The target is a bacterial transcriptional regulator of the winged helix-turn-helix family. The site addressed by this 67-residue minibinder is mostly helical, with exposed hydrophobic side chains bordered by polar and charged ones.

Target sequence: MRSVHEQNDSFDNVSEREMLALEQIESNPEITQRQLSKNIGIALGLTNVLIKNLAQKGYIKASQAGWKRWLYNLTPEGFTHKINLTQKYISRTISHYNVIKQTIRTDMALTSLHMESRVAIIGTSDFAELVYLALKNHGVEDIDSFGLFAYPGQKFLGMQVRELSPKALQAYDKIFFADMGSDAGAFDSLGKSIPKNKIVAFTLDGKPVEAV

Starting binder sequence: SGEDERKLRPLLARVLKLAKENGFNPFIQQEFLKHARAKFENGMSPDDAMKLQRENVESAKKDLAQQ

Predicted structure:
């Protein structure tokens, strides 16, 4: 079905399956097709087709090492193909991450922030890192970190993570709720103790939403 | 183990030097090291693993050294 001149160079599900299979074979030449099927999460029949196609393309060689014992080895071309697929996979993953990063950064300008604002970030995940970066890019310097389950000595981007309390949060001009693991109840509880116009939440795609 | 590490370390140093000399970036250098380690850990002699990495370098130079 695919030829070089008809094929989109983008990374797709077939490319991901090839990448994962080549990685598994590199790590474990004695892997069975059943084990490979389980490890990469596709049906055994599809795994058989995948292995045959990789061998036909010259990316792997199968050899019999004993009684019902097969070895799979990457050819030099298979090694190179695995690297190419891995680079495309990482590039696609970073591209998706950058879309969210840009959304947070661009839409942050729609909040009521000043460079001299005193700001709290609730959460210590990768999402909270993007919120921090957006704040810094808007010139905010007075940023403190808070967590629902902070422990002594916990750090987030060099800041001590403080235990969340409504009293402590009253000192801040804006409070960014960046804890992706919390449900709406945690957000609403915070709003009962703090003026809602101080609290910024986010949609799943990273758009800031000020509480009314 | 400490005995396995003593045999593996010189192999990886040779592979790293080969990858650097052929102009591969640090991320691709790690792929050569990972492949050599896997071969050694699966029973290939250091000399055979090194020979294989020379073949891998030649294949990759056509497509990857410019990246």
């Amino acid at each position: 079905m695919r030829s070089v001149h008809e094929q989109n160079d983008s990374f797709d599900n077939v490319s991901e399956r090839e990448m994962l299979a080549l990685e598994q074979i590199e790590s474990n030449p004695e892997i069975t097709q059943r084990q490979l099927s389980k490890n990469i999460g596709i049906a055994l029949g599809l795994t058989n087709v995948l292995i045959k196609n990789l061998a036909q393309k010259g990316y792997i060689k199968a050899s019999q090492a004993g009684w019902k014992r097969w070895l799979y080895n990457l050819t030099p071309e298979g090694f190179t193909h695995k690297i190419n697929l891995t680079q495309k996979y990482i590039s696609r993953t970073i591209s998706h991450y950058n879309v969210i990063k840009q959304t947070i950064r661009t839409d942050m300008a729609l909040t009521s922030l000043h460079m001299e604002s005193r700001v709290a970030i609730i959460g210590t995940s990768d999402f909270a890192e993007l919120v921090y970066l957006a704040l810094k890019n808007h010139g905010v310097e007075d940023i403190d970190s808070f967590g629902l389950f902070a422990y002594p000595g916990q750090k987030f981007l060099g800041m001590q993570v403080r235990e969340l309390s409504p009293k402590a949060l009253q000192a801040y001009d804006k409070i960014f709720f960046a804890d992706m693991g919390s449900d709406a109840g945690a957000f609403d509880s915070l709003g009962k103790s703090i003026p809602k116009n101080k609290i910024v939440a986010f949609t799943l795609d990273g758009k800031p939403v000020e509480a009314v | 183990s400490g005995e396995d590490e003593r045999k593996l370390r010189p192999l990886l140093a040779r592979v790293l030097k080969l990858a650097k000399e052929n102009g591969f970036n640090p991320f691709i250098q790690q792929e050569f090291l990972k492949h050599a380690r896997a071969k050694f850990e699966n029973g290939m002699s250091p000399d055979d693993a090194m020979k294989l990495q020379r073949e891998n370098v030649e294949s990759a130079k056509k497509d990857l050294a410019q990246q």

All structures and binding effects described here were predicted, and none was measured. In the starting model, binder helices 2 and 3 lay against target Phe79 and Ile83. Helix 2 also reached target Glu23, Glu26 and Lys82, while helix 3 met target Pro76 and Thr80. Every mutation was made in the binder, on the current lead, meaning the best design up to that point.

## Mutant 1: positions 35 and 63

Together, p.His35Asn and p.Asp63Trp were predicted to strengthen binding, and this mutant became the current lead. On helix 2, Asn35 kept the histidine's hydrogen bond to target Glu26 and its contact with Phe79, but no longer reached Leu74. On helix 3, Asp63 had touched only target Thr80, whereas the broad indole of Trp63 also covered Ile83, Asn84 and Gln87 and hydrogen-bonded to Asn84. The added surface probably helped, although this comparison could not separate the two mutations.

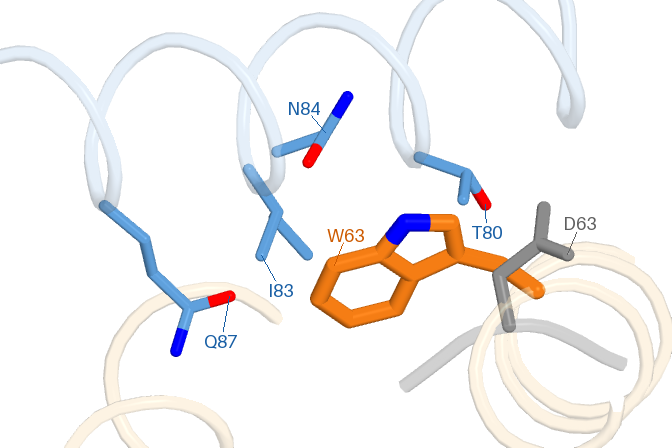
The p.Asp63Trp mutation, with the old side chain in gray, the new one in orange, and target Thr80, Ile83, Asn84 and Gln87 in blue. In every panel, a dashed line is a polar contact in that particular model; the text counts only contacts that most of the models share.

## Mutant 2: position 63

With p.Trp63Gln, predicted affinity fell, so tryptophan stayed. Glutamine retained only the contact with target Thr80, giving up Ile83, Gln87 and the hydrogen bond to Asn84. Binder Leu64 settled against target Thr80 without making up the loss, which suggested that this stretch of target helix rewarded a large, flat side chain.

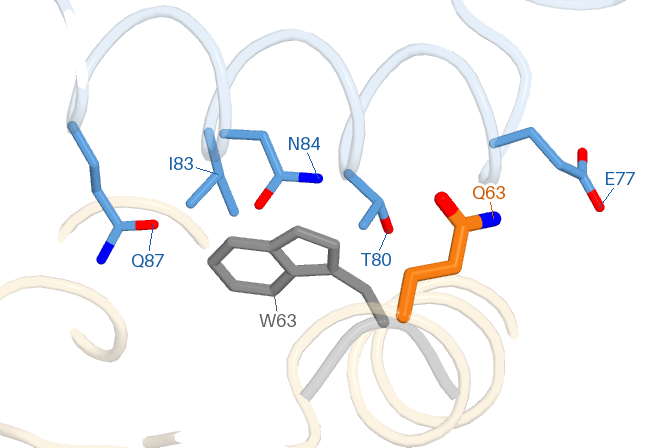
The p.Trp63Gln mutation beside target Glu77, Thr80, Ile83, Asn84 and Gln87.

## Mutant 3: position 35

The predicted effect of p.Asn35Asp was roughly neutral, and the current lead kept Asn35. Aspartate still rested against target Glu26 and Phe79, but the hydrogen bond to Glu26 gave way to a close pair of negative charges. Binder Lys39 also lost its hydrogen bond to target Asn73. Both changes looked unfavorable, so the contacts did not explain the tolerance.

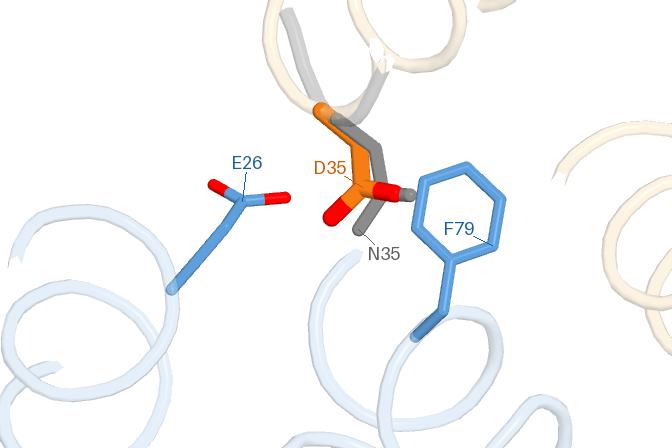
The p.Asn35Asp mutation with target Glu26 and Phe79.

## Mutant 4: position 31

Predicted affinity rose with p.Glu31His, which was carried forward. On helix 2, glutamate had formed a salt bridge with target Lys82 but sat near the like-charged Glu26. Histidine removed that repulsion, hydrogen-bonded to Lys82, and added target Thr86 to the existing contacts with Phe79 and Ile83. Binder Phe27 also came to lie against target Thr86, Gln87 and Ile90. A largely neutral ring apparently suited this mixed-charge surface better than an acid.

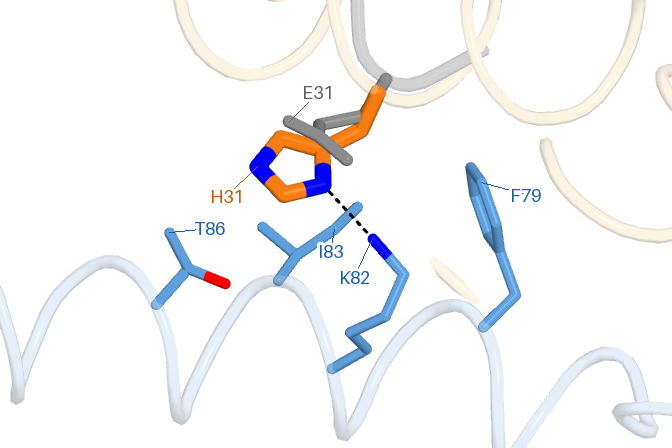
The p.Glu31His mutation among target Phe79, Lys82, Ile83 and Thr86.

## Mutant 5: position 32

The mutation p.Phe32Trp was predicted to destabilize the complex greatly and was dropped. In the current lead, Phe32 on helix 2 met target Phe79, one aromatic side chain against another. The mutant could not be placed reliably on the target, so its contacts were unknown. The larger indole may have exceeded the available room.

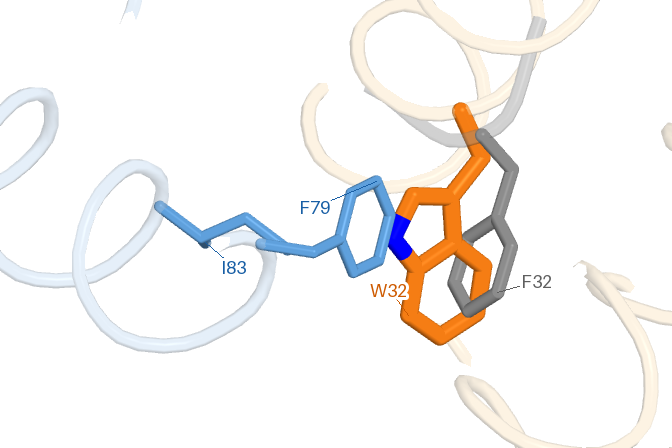
The p.Phe32Trp mutation laid onto the current lead's pose, with target Phe79 and Ile83.

## Mutant 6: position 59

Predicted binding was far weaker with p.Ser59Gln, and serine was retained. From helix 3, Ser59 had hydrogen-bonded to target Thr80 and to the backbone of Pro76 while nestling against that proline. No trustworthy arrangement emerged for the mutant. Glutamine can also form hydrogen bonds, but its amide probably extended too far for such close partners.

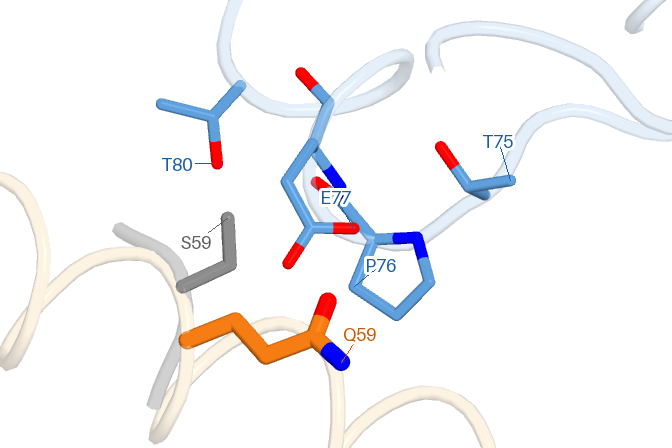
The p.Ser59Gln mutation overlaid on the current lead's pose, near target Thr75, Pro76, Glu77 and Thr80.

## Mutant 7: position 32

For p.Phe32Tyr, the predicted effect was strongly negative, leaving the current lead unchanged. Tyrosine added only a hydroxyl to the ring that had touched target Phe79, yet the binder's position became uncertain. Together with the tryptophan result, this suggested a snug, nonpolar space with little tolerance for extra bulk or a polar group.

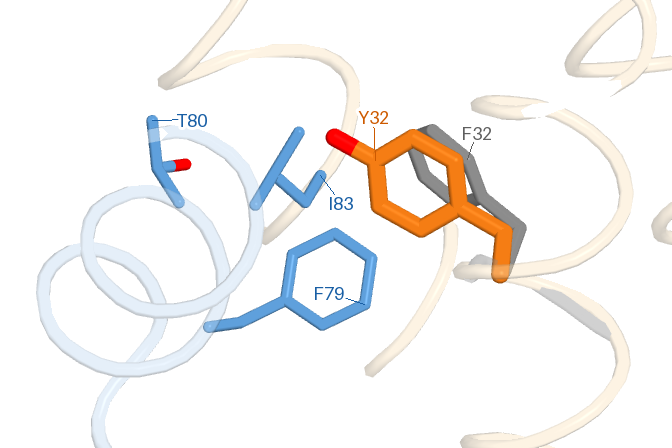
The p.Phe32Tyr mutation superimposed on the current lead's pose, with target Phe79, Thr80 and Ile83.

## Mutant 8: positions 56 and 67

Combining p.Asn56Lys with p.Gln67Arg was predicted to weaken binding severely, and neither was kept. Asn56 on helix 3 had leaned on target Phe79, while Gln67, at the binder's tail, only grazed target Asn84. The mutant gave no dependable model of the complex. A long, charged lysine beside Phe79 was the likelier cause, but the arginine could not be excluded.

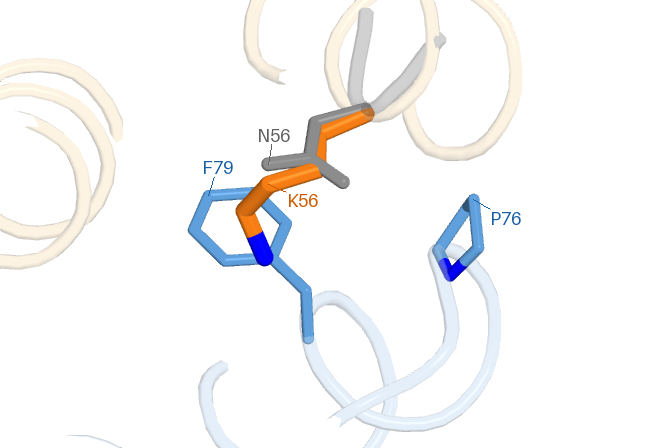
The p.Asn56Lys mutation laid onto the current lead's pose, beside target Pro76 and Phe79.

## Mutant 9: position 56

Predicted affinity fell sharply with p.Asn56Asp, so asparagine remained. The new contacts could not be read because the binding geometry was uncertain. Since aspartate is nearly the same size as asparagine, crowding was an unlikely explanation. More plausibly, the cost came from shielding a charge from water beside target Phe79, or from losing the amide's hydrogen-bond donor.

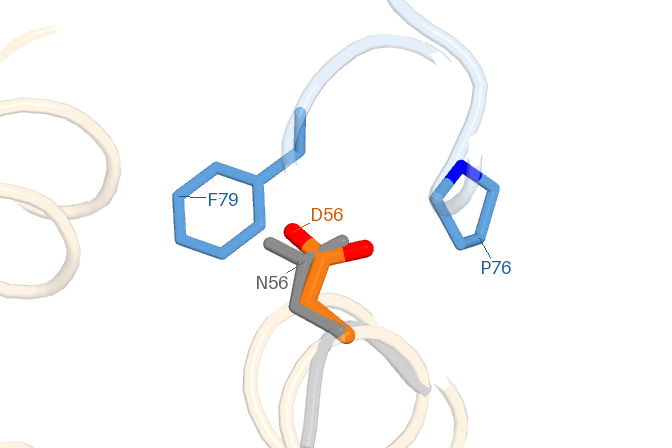
The p.Asn56Asp mutation overlaid on the current lead's pose, with target Pro76 and Phe79.

## Mutant 10: position 56

The mutation p.Asn56Thr had a negative predicted effect and was set aside. Threonine still touched target Phe79, but hydrogen bonds disappeared elsewhere: from binder Lys39 to target Asn73, and from binder Ser59 and the Ala60 backbone to target Thr80. Its branched shape may have shifted how the helices sat. Being neutral and polar was apparently not enough at this position.

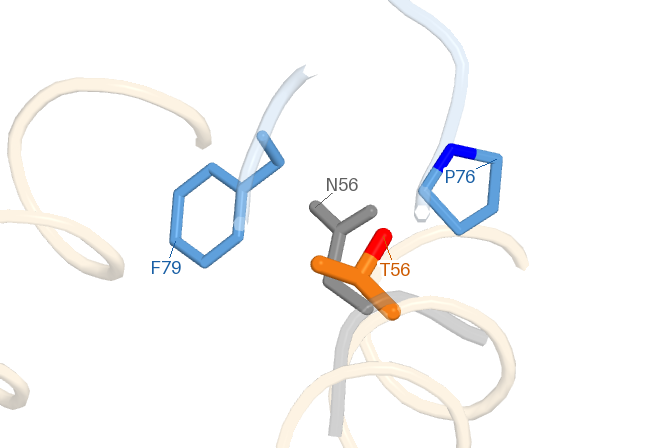
The p.Asn56Thr mutation next to target Pro76 and Phe79.

## Mutant 11: positions 35 and 59

With both p.Asn35Ile and p.Ser59Glu, predicted binding was much weaker, and the current lead stood. No reliable placement was found. Isoleucine's side chain could not have supplied Asn35's hydrogen bond to target Glu26, and glutamate would ordinarily be unable to donate one to the target Pro76 backbone as serine could. Either mutation, or both, might have been responsible.

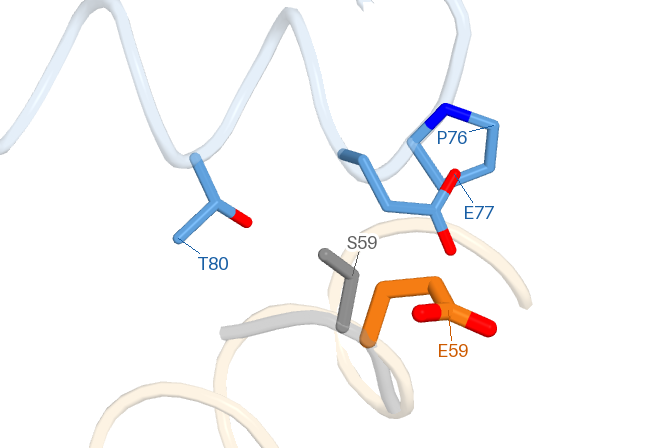
The p.Ser59Glu mutation superimposed on the current lead's pose, near target Pro76, Glu77 and Thr80.

## Mutant 12: positions 1 and 31

The pair p.Ser1Asp and p.His31Glu was predicted to destabilize the complex and was not adopted. Binder residue 1 made no lasting target contact in either form. Glu31 regained its salt bridge with target Lys82, but again approached Glu26 and lost Thr86. Binder Phe27 also let go of target Thr86, Gln87 and Ile90. This mirrored mutant 4, making position 31 the probable cause.

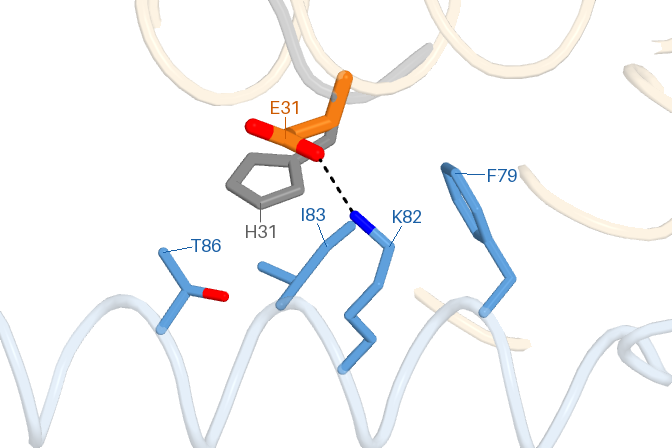
The p.His31Glu mutation among target Phe79, Lys82, Ile83 and Thr86.

## Mutant 13: position 55

A large fall in predicted affinity followed p.Glu55Trp, which was discarded. Glu55 on helix 3 had only brushed target Pro76, and the mutant's binding mode was unresolved, so the contacts did not explain the size of the loss. A residue with little direct contact was not necessarily free to vary.

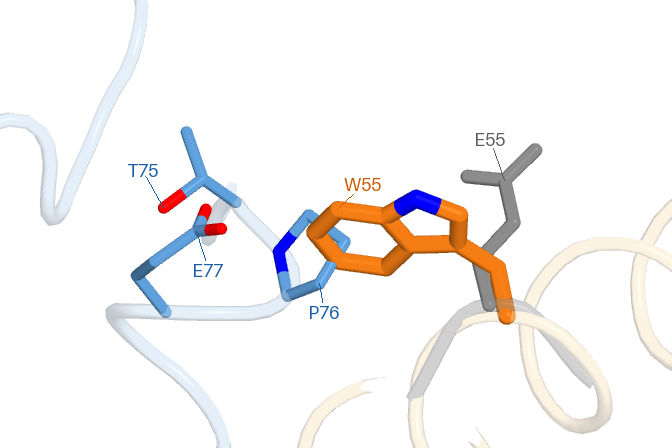
The p.Glu55Trp mutation laid onto the current lead's pose, with target Thr75, Pro76 and Glu77.

## Mutant 14: position 60

Predicted binding was about the same with p.Ala60Tyr, and alanine stayed. This helix 3 position kept its backbone hydrogen bond to target Thr80, and the new ring reached target Ile83. However, binder Ile28 and Trp63 both lost their contacts with that isoleucine. Tyrosine seemed to take over surface that its neighbors had already covered.

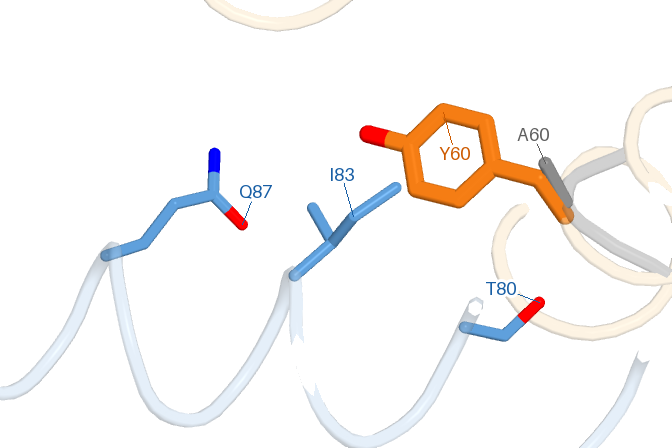
The p.Ala60Tyr mutation beside target Thr80, Ile83 and Gln87.

## Mutant 15: position 27

The mutation p.Phe27Asn was predicted to weaken binding, so phenylalanine was retained. Its ring on helix 2 had spanned target Thr86, Gln87 and Ile90, whereas asparagine made no persistent contact. The smaller, polar side chain probably left this partly hydrophobic patch uncovered.

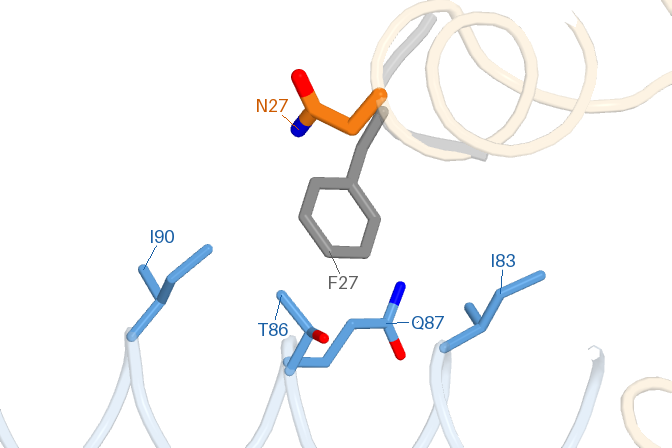
The p.Phe27Asn mutation with target Ile83, Thr86, Gln87 and Ile90.

## Mutant 16: position 34

The predicted effect of p.Lys34Gln was positive, and this mutant became the current lead. Lys34 on helix 2 had formed a salt bridge with target Glu23, while glutamine hydrogen-bonded to both Glu23 and Glu26. Exposed salt bridges often contribute little because water competes for both charges, so a neutral amide linking the two acids may have been the better fit.

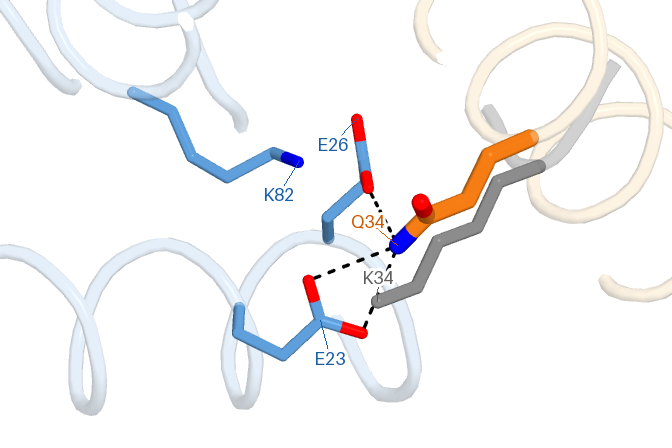
The p.Lys34Gln mutation near target Glu23, Glu26 and Lys82.

## Mutant 17: position 31

With p.His31Lys, predicted affinity fell steeply, and histidine remained. Lysine preserved the contacts with target Phe79, Ile83 and Thr86, but replaced the hydrogen bond to target Lys82 with a nearby like charge. Either charge at position 31 thus appeared to meet repulsion from the target: glutamate from Glu26, and lysine from Lys82.

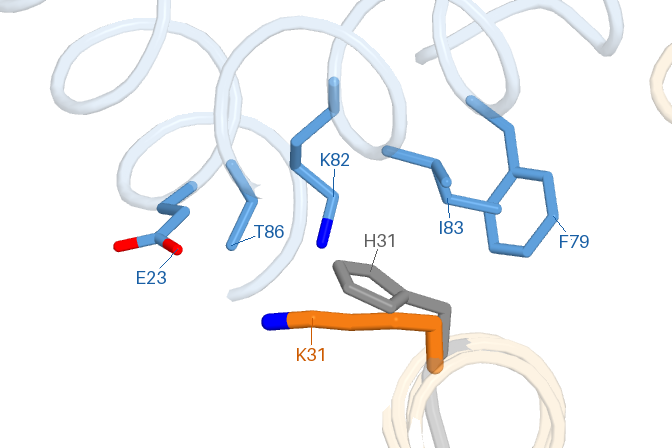
The p.His31Lys mutation among target Glu23, Phe79, Lys82, Ile83 and Thr86.

## Mutant 18: position 55

Predicted binding was weaker with p.Glu55Met, which was not kept. Methionine lay against target Pro76 more fully than glutamate had, so the contacts alone did not account for the decline. As tryptophan had also fared poorly, this edge position may have preferred a charged, well-hydrated side chain.

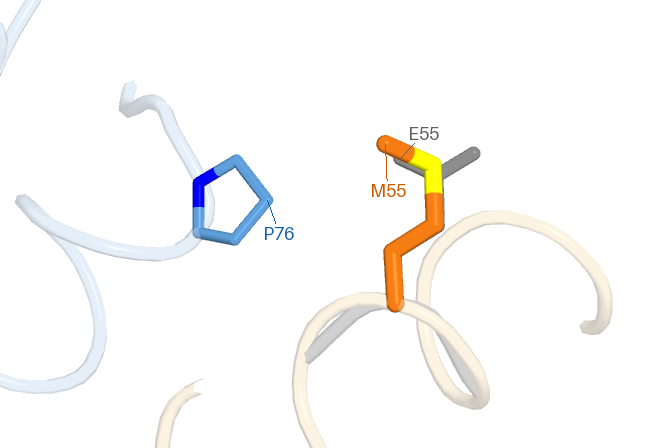
The p.Glu55Met mutation beside target Pro76.

## The final design and the target's preferences

The best design overall was mutant 16, which carried p.Glu31His, p.Lys34Gln, p.His35Asn and p.Asp63Trp. Its predicted binding was far stronger than that of the starting binder, and its interface was modelled with confidence.

Final binder sequence: SGEDERKLRPLLARVLKLAKENGFNPFIQQHFLQNARAKFENGMSPDDAMKLQRENVESAKKWLAQQ

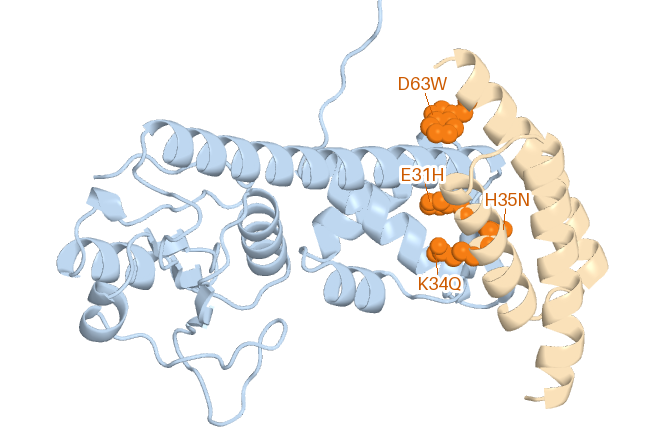
The whole final complex, with the target in pale blue, the binder in pale orange, and the side chains that differ from the start as orange spheres.

The predictions favored aromatic cover along the target helix running from Phe79 to Ile90. Binder Phe32 met target Phe79, binder Trp63 covered target Thr80, Ile83 and Asn84, and binder Phe27 extended the interface to target Ile90. Smaller polar replacements were disfavored at binder positions 27 and 63, and larger rings at position 32. Tyrosine at position 60 offered no net gain.

Near the target's Glu23, Glu26 and Lys82, the models preferred neutral hydrogen-bonding side chains to salt bridges, with histidine at binder position 31 and glutamine at 34. Binder position 35 accepted asparagine or aspartate about equally.

Around target Pro76, Phe79 and Thr80, the predictions favored the binder's compact, polar Asn56 and Ser59, with Glu55 at the edge. They argued against hydrophobic replacements at binder position 55, charge or threonine's branching at 56, longer side chains at 59, and a charge of either sign at 31.